# Minibinder variants against ribosomal protein uS19c

A lone tryptophan sat in a loop of the binding site, near aliphatic strand residues, several lysines and a glutamate. The target was the eukaryotic small ribosomal subunit protein uS19c, and the binder was a helical miniprotein of 87 residues.

Target sequence: MTRLPKKNPFVANHLLRKIEKLNMKEKKKIILTWSRASTIIPTMIGHTIAIHNGKEHLPIYITGSMVGHKLGEFAPTLTFNGHPKKDNKSRRNKVK

Starting binder: SYANLQRVKRIIRVVLEAMGMPDMVERMLDMIERLARRMPMNEEDFGSFAAQMLEREGITADDLRRVYDRLSPAERRILRFMIEALQ

Co-folded model of the target and the binder:
Amino acid sequence: MTRLPKKNPFVANHLLRKIEKLNMKEKKKIILTWSRASTIIPTMIGHTIAIHNGKEHLPIYITGSMVGHKLGEFAPTLTFNGHPKKDNKSRRNKVK
Amino acid sequence: SYANLQRVKRIIRVVLEAMGMPDMVERMLDMIERLARRMPMNEEDFGSFAAQMLEREGITADDLRRVYDRLSPAERRILRFMIEALQ
Repeated sequence: MTRLPKKNPFVANHLLRKIEKLNMKEKKKIILTWSRASTIIPTMIGHTIAIHNGKEHLPIYITGSMVGHKLGEFAPTLTFNGHPKKDNKSRRNKVK
Repeated sequence: SYANLQRVKRIIRVVLEAMGMPDMVERMLDMIERLARRMPMNEEDFGSFAAQMLEREGITADDLRRVYDRLSPAERRILRFMIEALQ
């Protein structure tokens, strides 16, 4: 049994806007995002979302079983490089 | 295709240089190259991804329109997909 979404799940506004736009056009374009904290919601099912893992974007096809999980759960960060947080400053400046 | 990757890379360079952001060129080229290694991409895909990368940096559809005349016919096709993605 998949985890049910919370009553008011967090979804980044830019991601929500892209999903709504593509669903209205009935197109399945790949969506690029840095928002690992966004929760997968039912309107995302059938889309491919490319999720940044700290180094690159990993394309992930969204299925119904993923609803309620966070996007970052499916794009694991690269933890073995010996130099944690080297890119933090640069990445923070671009998120805005 | 490889030709479309080269085209979108030049568009990114031209746009970023025109916007006074030349220090961002190499990082964006690296991002699109890495994505192209993970999945097959057509002109529309390259346009969509490039537009999404540029939008994050505050670049608008009007900014893209300003460089149209500097591009080849093949590059202009990709630019039109980029503008569509921002609208």

All structures and outcomes here were computed, with no measured affinities behind them.

At the start, binder helix 2 lay against the target stretch from K55 to P59, while helix 3 met target K18 and the stretch from K27 to W34. Each mutant was made from the best binder so far, called the parent, and compared with it.

## 1. R38→L/R56→W

Replacing both arginines was predicted to be severely damaging. In the parent, R38 formed a salt bridge with target E56 and rested on target L58 and P59, while R56 lay against target W34. The mutant could not be placed reliably on the target, and the two effects could not be separated.

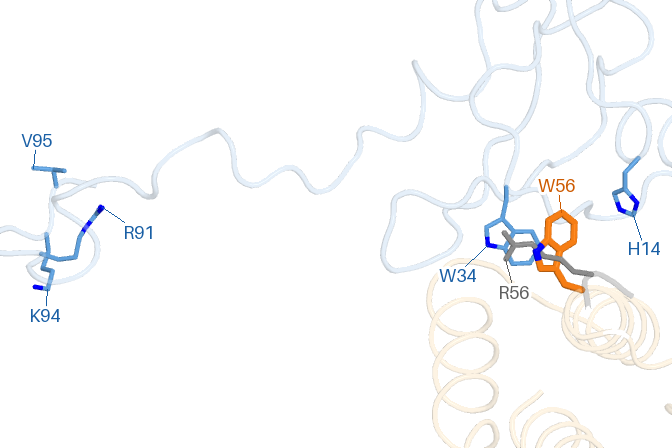
R56→W, with the old side chain gray, the new one orange, and target H14, W34, R91, K94 and V95 blue. These views use one predicted model apiece and draw its polar contacts as dashes; the text follows the consensus of the predictions, so the two can differ.

## 2. R38→Y

Tyrosine at binder position 38 was predicted to be damaging. No dependable binding geometry emerged. A neutral ring cannot reproduce the salt bridge to target E56, which plausibly contributed to the loss.

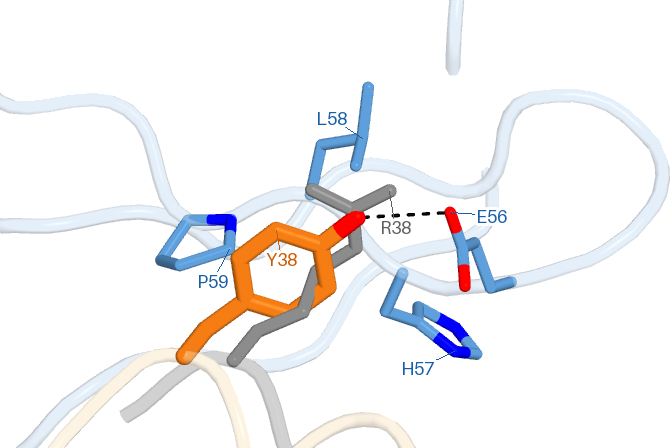
R38→Y beside target E56, H57, L58 and P59.

## 3. R56→H

This mutation was predicted to be advantageous, and the mutant became the parent. Histidine kept the contact with target W34, while binder M53 now also reached that tryptophan and binder L35 met target L32. A compact ring may have suited the indole while letting neighboring side chains settle closer.

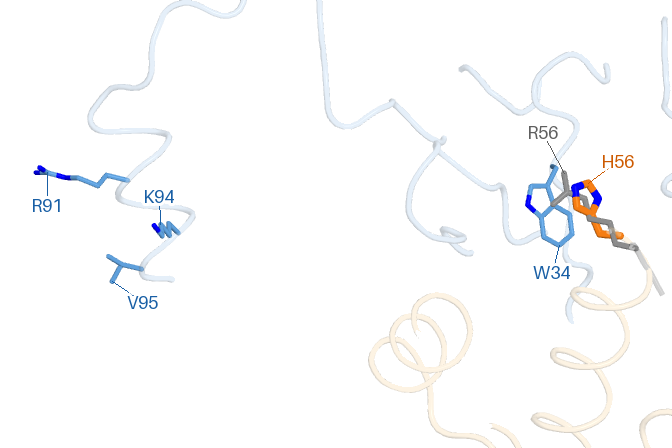
R56→H with target W34, R91, K94 and V95.

## 4. F49→V/M53→I

The prediction for this helix 3 pair was strongly advantageous, and both mutations were carried forward. Both positions still touched target L32, although position 49 gave up target I30 and position 53 gave up target W34. Binder L35 shifted from target L32 to P59. Shorter, branched side chains perhaps seated the helix better against the strand, but neither mutation was tested alone.

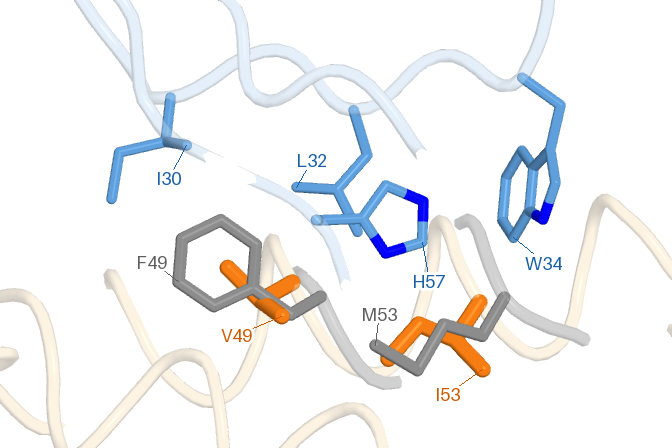
F49→V/M53→I among target I30, L32, W34 and H57.

## 5. E44→R/Q52→L

Together, these mutations were predicted to be highly damaging. The parent's E44 formed a salt bridge with target K29, and its Q52 hydrogen-bonded to target K18 and the backbone of target I30 and L32. The mutant's placement was uncertain. Either the reversed charge or leucine's inability to form those hydrogen bonds could have been responsible.

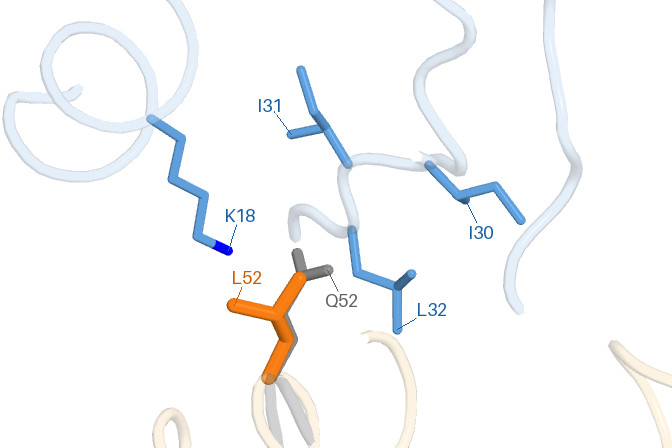
Q52→L, overlaid on the parent's pose, with target K18, I30, I31 and L32.

## 6. V8→A

Alanine here was predicted to be tolerated, with essentially no change, so the parent was kept. Neither side chain at this helix 1 position made a lasting contact with the target.

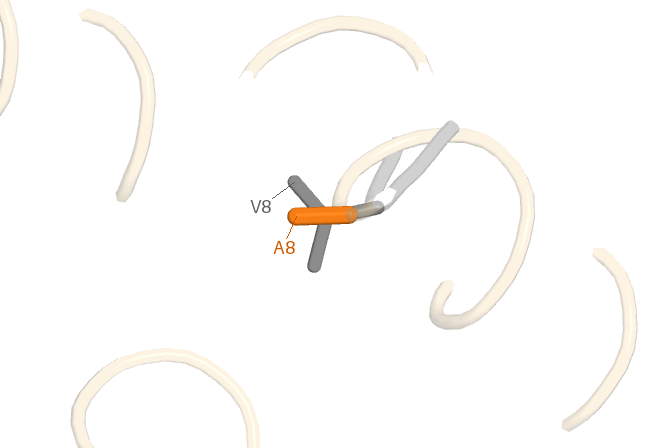
V8→A, with no target residue near enough to draw.

## 7. Q52→L/E84→Y

The computed effect of this pair was severely damaging. Binder E84, on helix 5, had only grazed target K27, whereas Q52 had hydrogen-bonded to the target strand. Losing the glutamine again seemed the likelier cause, though there was no trustworthy complex to inspect and the tyrosine could not be ruled out.

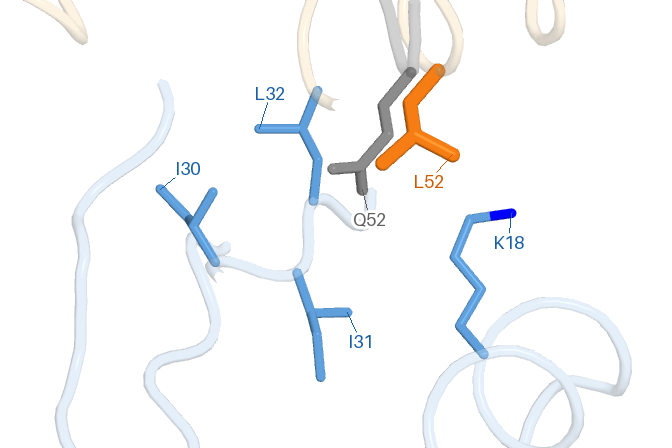
Q52→L near target K18, I30, I31 and L32.

## 8. R38→P/S48→E

This combination was predicted to be very damaging. Proline lost the salt bridge to target E56 and only brushed target P59, although binder R34 now paired with that glutamate. Binder position 48 lost its faint contact with target K29 and I30. Proline may also have disturbed helix 2, since it lacks a backbone hydrogen-bond donor.

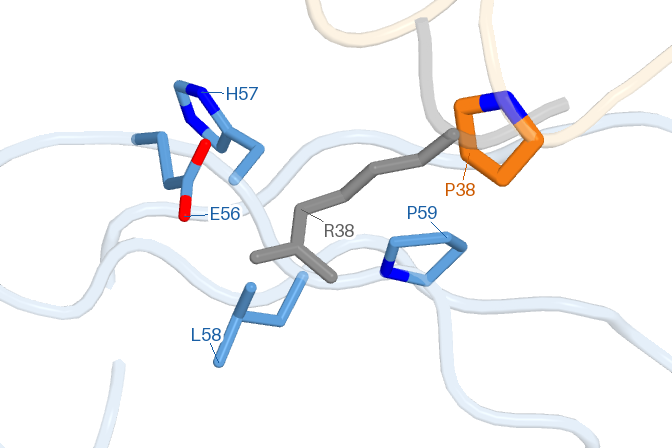
R38→P alongside target E56, H57, L58 and P59.

## 9. R34→Y

On its own, this mutation was predicted to be strongly damaging. Binder R34 had touched target K55 and E56, despite sharing the lysine's charge. Tyrosine lay against target E56 and L58 instead, and binder R38 lost both its salt bridge and its contact with target L58. The ring appeared to displace its neighbor, outweighing any relief from charge repulsion.

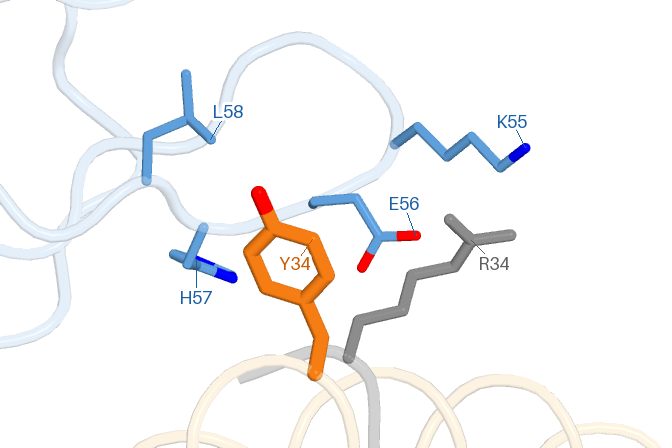
R34→Y with target K55, E56, H57 and L58.

## 10. N42→S

Serine was predicted to be tolerated, performing about as well as the parent, and was not carried forward. This binder loop position had no persistent target contact before or after.

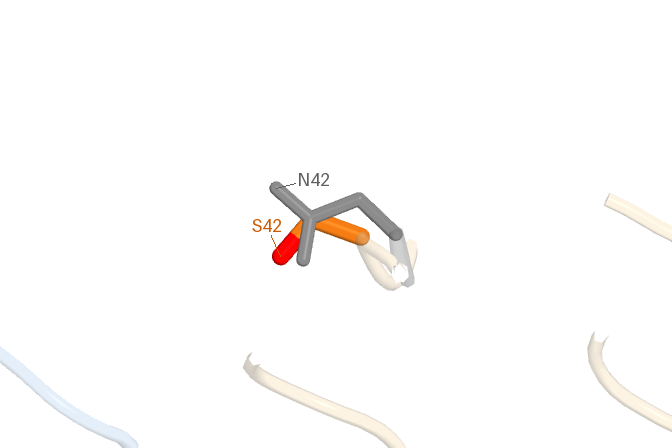
N42→S, with no target residue within drawing range.

## 11. H56→Y

A larger ring at binder position 56 was predicted to be damaging. Tyrosine rested on target W34 as histidine had, so the contacts did not explain the difference.

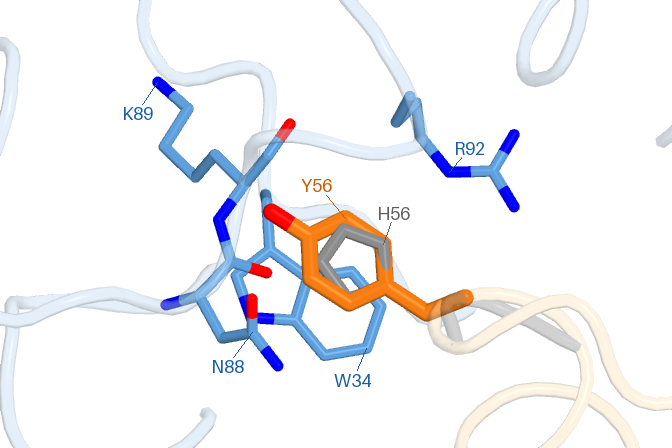
H56→Y, with the parent overlaid on the mutant's pose, near target W34, N88, K89 and R92.

## 12. R34→H/L35→A

Shortening these helix 2 residues was damaging in the prediction. Histidine still touched target K55 and E56, but alanine no longer reached target P59. Lost hydrophobic packing was a reasonable explanation, though the histidine may have shared the cost.

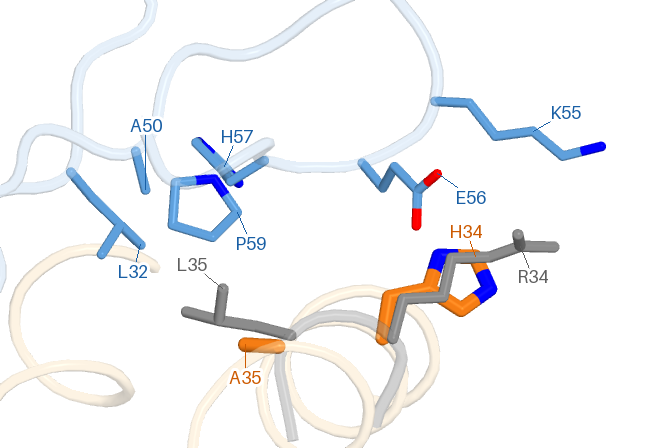
R34→H/L35→A among target L32, A50, K55, E56, H57 and P59.

## 13. Q52→M

Methionine in place of glutamine was predicted to be damaging. It fitted against target K18, I31 and L32, but the hydrogen bonds to that lysine and the strand backbone were gone. This single mutation suggested that the site favored an amide, able to donate and accept hydrogen bonds, over nonpolar bulk of similar size.

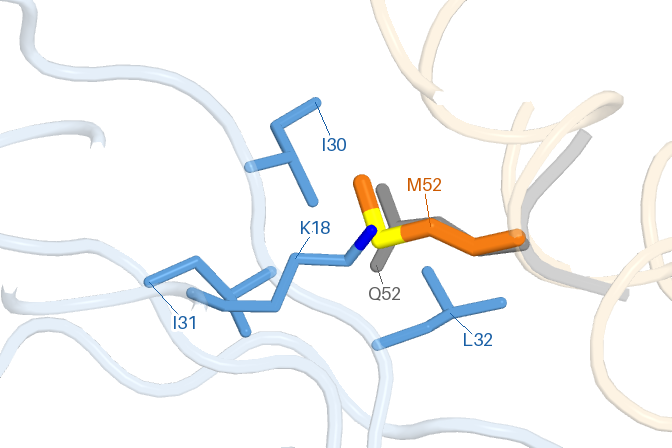
Q52→M beside target K18, I30, I31 and L32.

## 14. H56→G

Removing this side chain was predicted to be damaging. Glycine made no stable contact with target W34, and its flexibility may also have loosened binder helix 3.

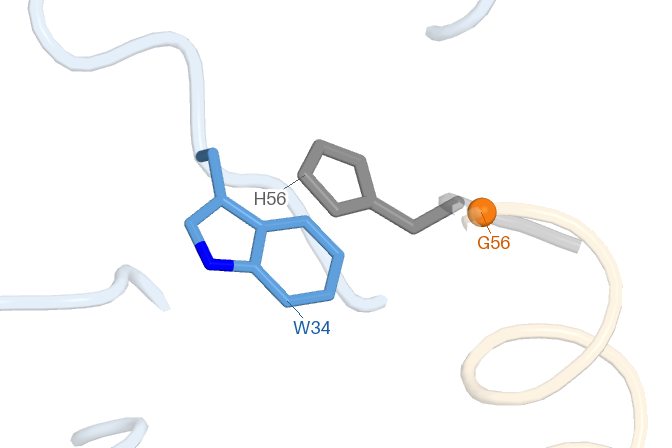
H56→G next to target W34.

## 15. E55→Q/H56→P

These adjacent mutations were predicted to be heavily damaging. Binder position 55 lost its marginal contact with target K18, and proline scarcely reached target W34. Distortion of helix 3 by proline was a plausible cause, although it was not tested separately.

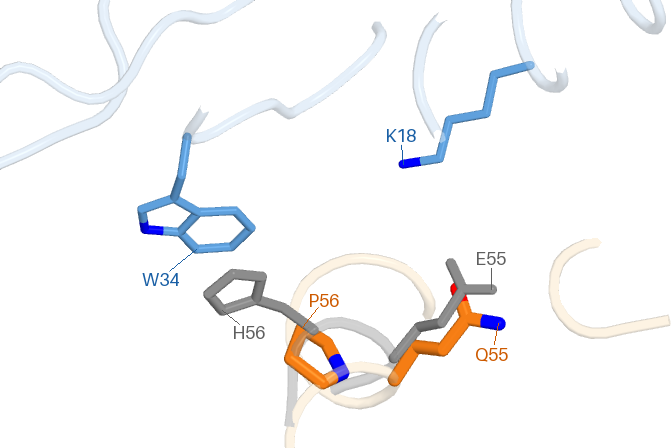
E55→Q/H56→P with target K18 and W34.

## 16. L35→K/R38→F

The modelled outcome for this pair was severely damaging. Lysine left target P59 for target L32 and H57, hydrogen-bonding to the latter, and binder E55 gained a salt bridge to target K18. Phenylalanine, however, only skimmed target E56. The new polar contacts apparently could not make up for the lost arginine salt bridge and the packing around target P59.

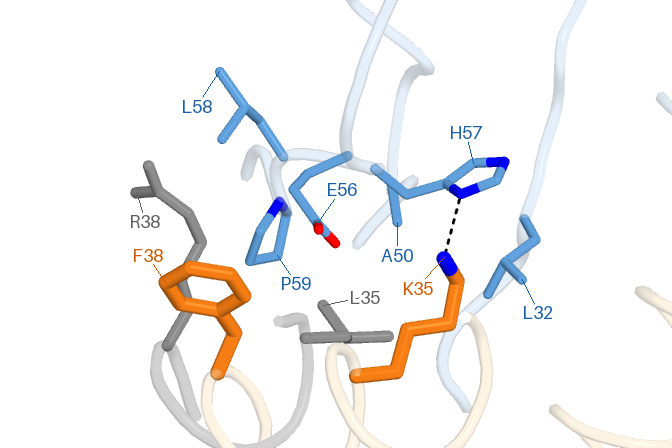
L35→K/R38→F among target L32, A50, E56, H57, L58 and P59.

## 17. H56→N/E84→K

This double mutation was predicted to be damaging. Asparagine still touched target W34, while the new lysine brought positive charge close to target K27. Repulsion, loss of the histidine ring, or both could have accounted for the result.

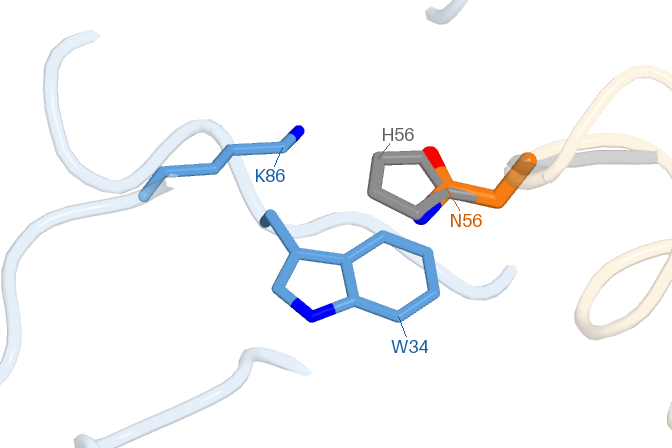
H56→N, with the parent overlaid on the mutant's pose, near target W34 and K86.

## The best design and what the target favored

Mutant 4, carrying F49→V/M53→I/R56→H relative to the start, was the best overall. It was predicted to be far better than the starting binder, and its interface was modelled with confidence.

Final binder: SYANLQRVKRIIRVVLEAMGMPDMVERMLDMIERLARRMPMNEEDFGSVAAQILEHEGITADDLRRVYDRLSPAERRILRFMIEALQ

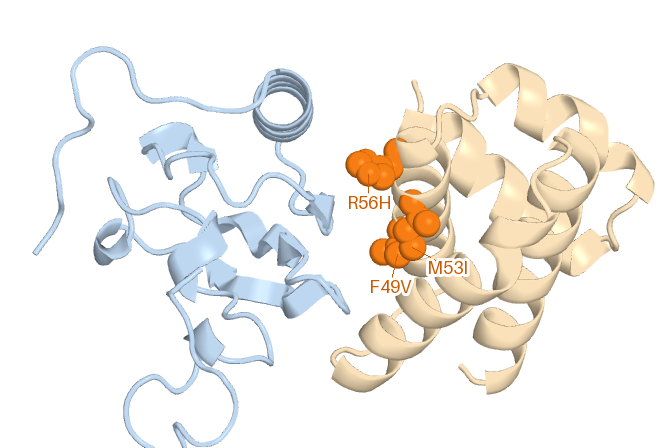
The final complex, with the target pale blue, the binder pale orange, and side chains that differ from the start as orange spheres.

On binder helix 3, the predictions favored glutamine at 52 to hydrogen-bond with target K18 and the strand backbone, and the compact pair V49 and I53 against target L32. Histidine at 56 was the best partner tried for target W34, ahead of arginine, tyrosine and glycine. Binder E44 complemented target K29, though its contribution was never isolated.

On binder helix 2, they favored arginine at 38, with its charge on target E56 and its long chain across target L58 and P59. Arginine at 34 and leucine at 35 accompanied it, the leucine supported only by double mutants.

The changes to avoid, according to the predictions, were nonpolar replacements at binder position 52, uncharged residues at 38 and tyrosine at 34. Prolines in the interface helices and new positive charges facing target lysines also appeared only in poorer designs, though always alongside a second mutation.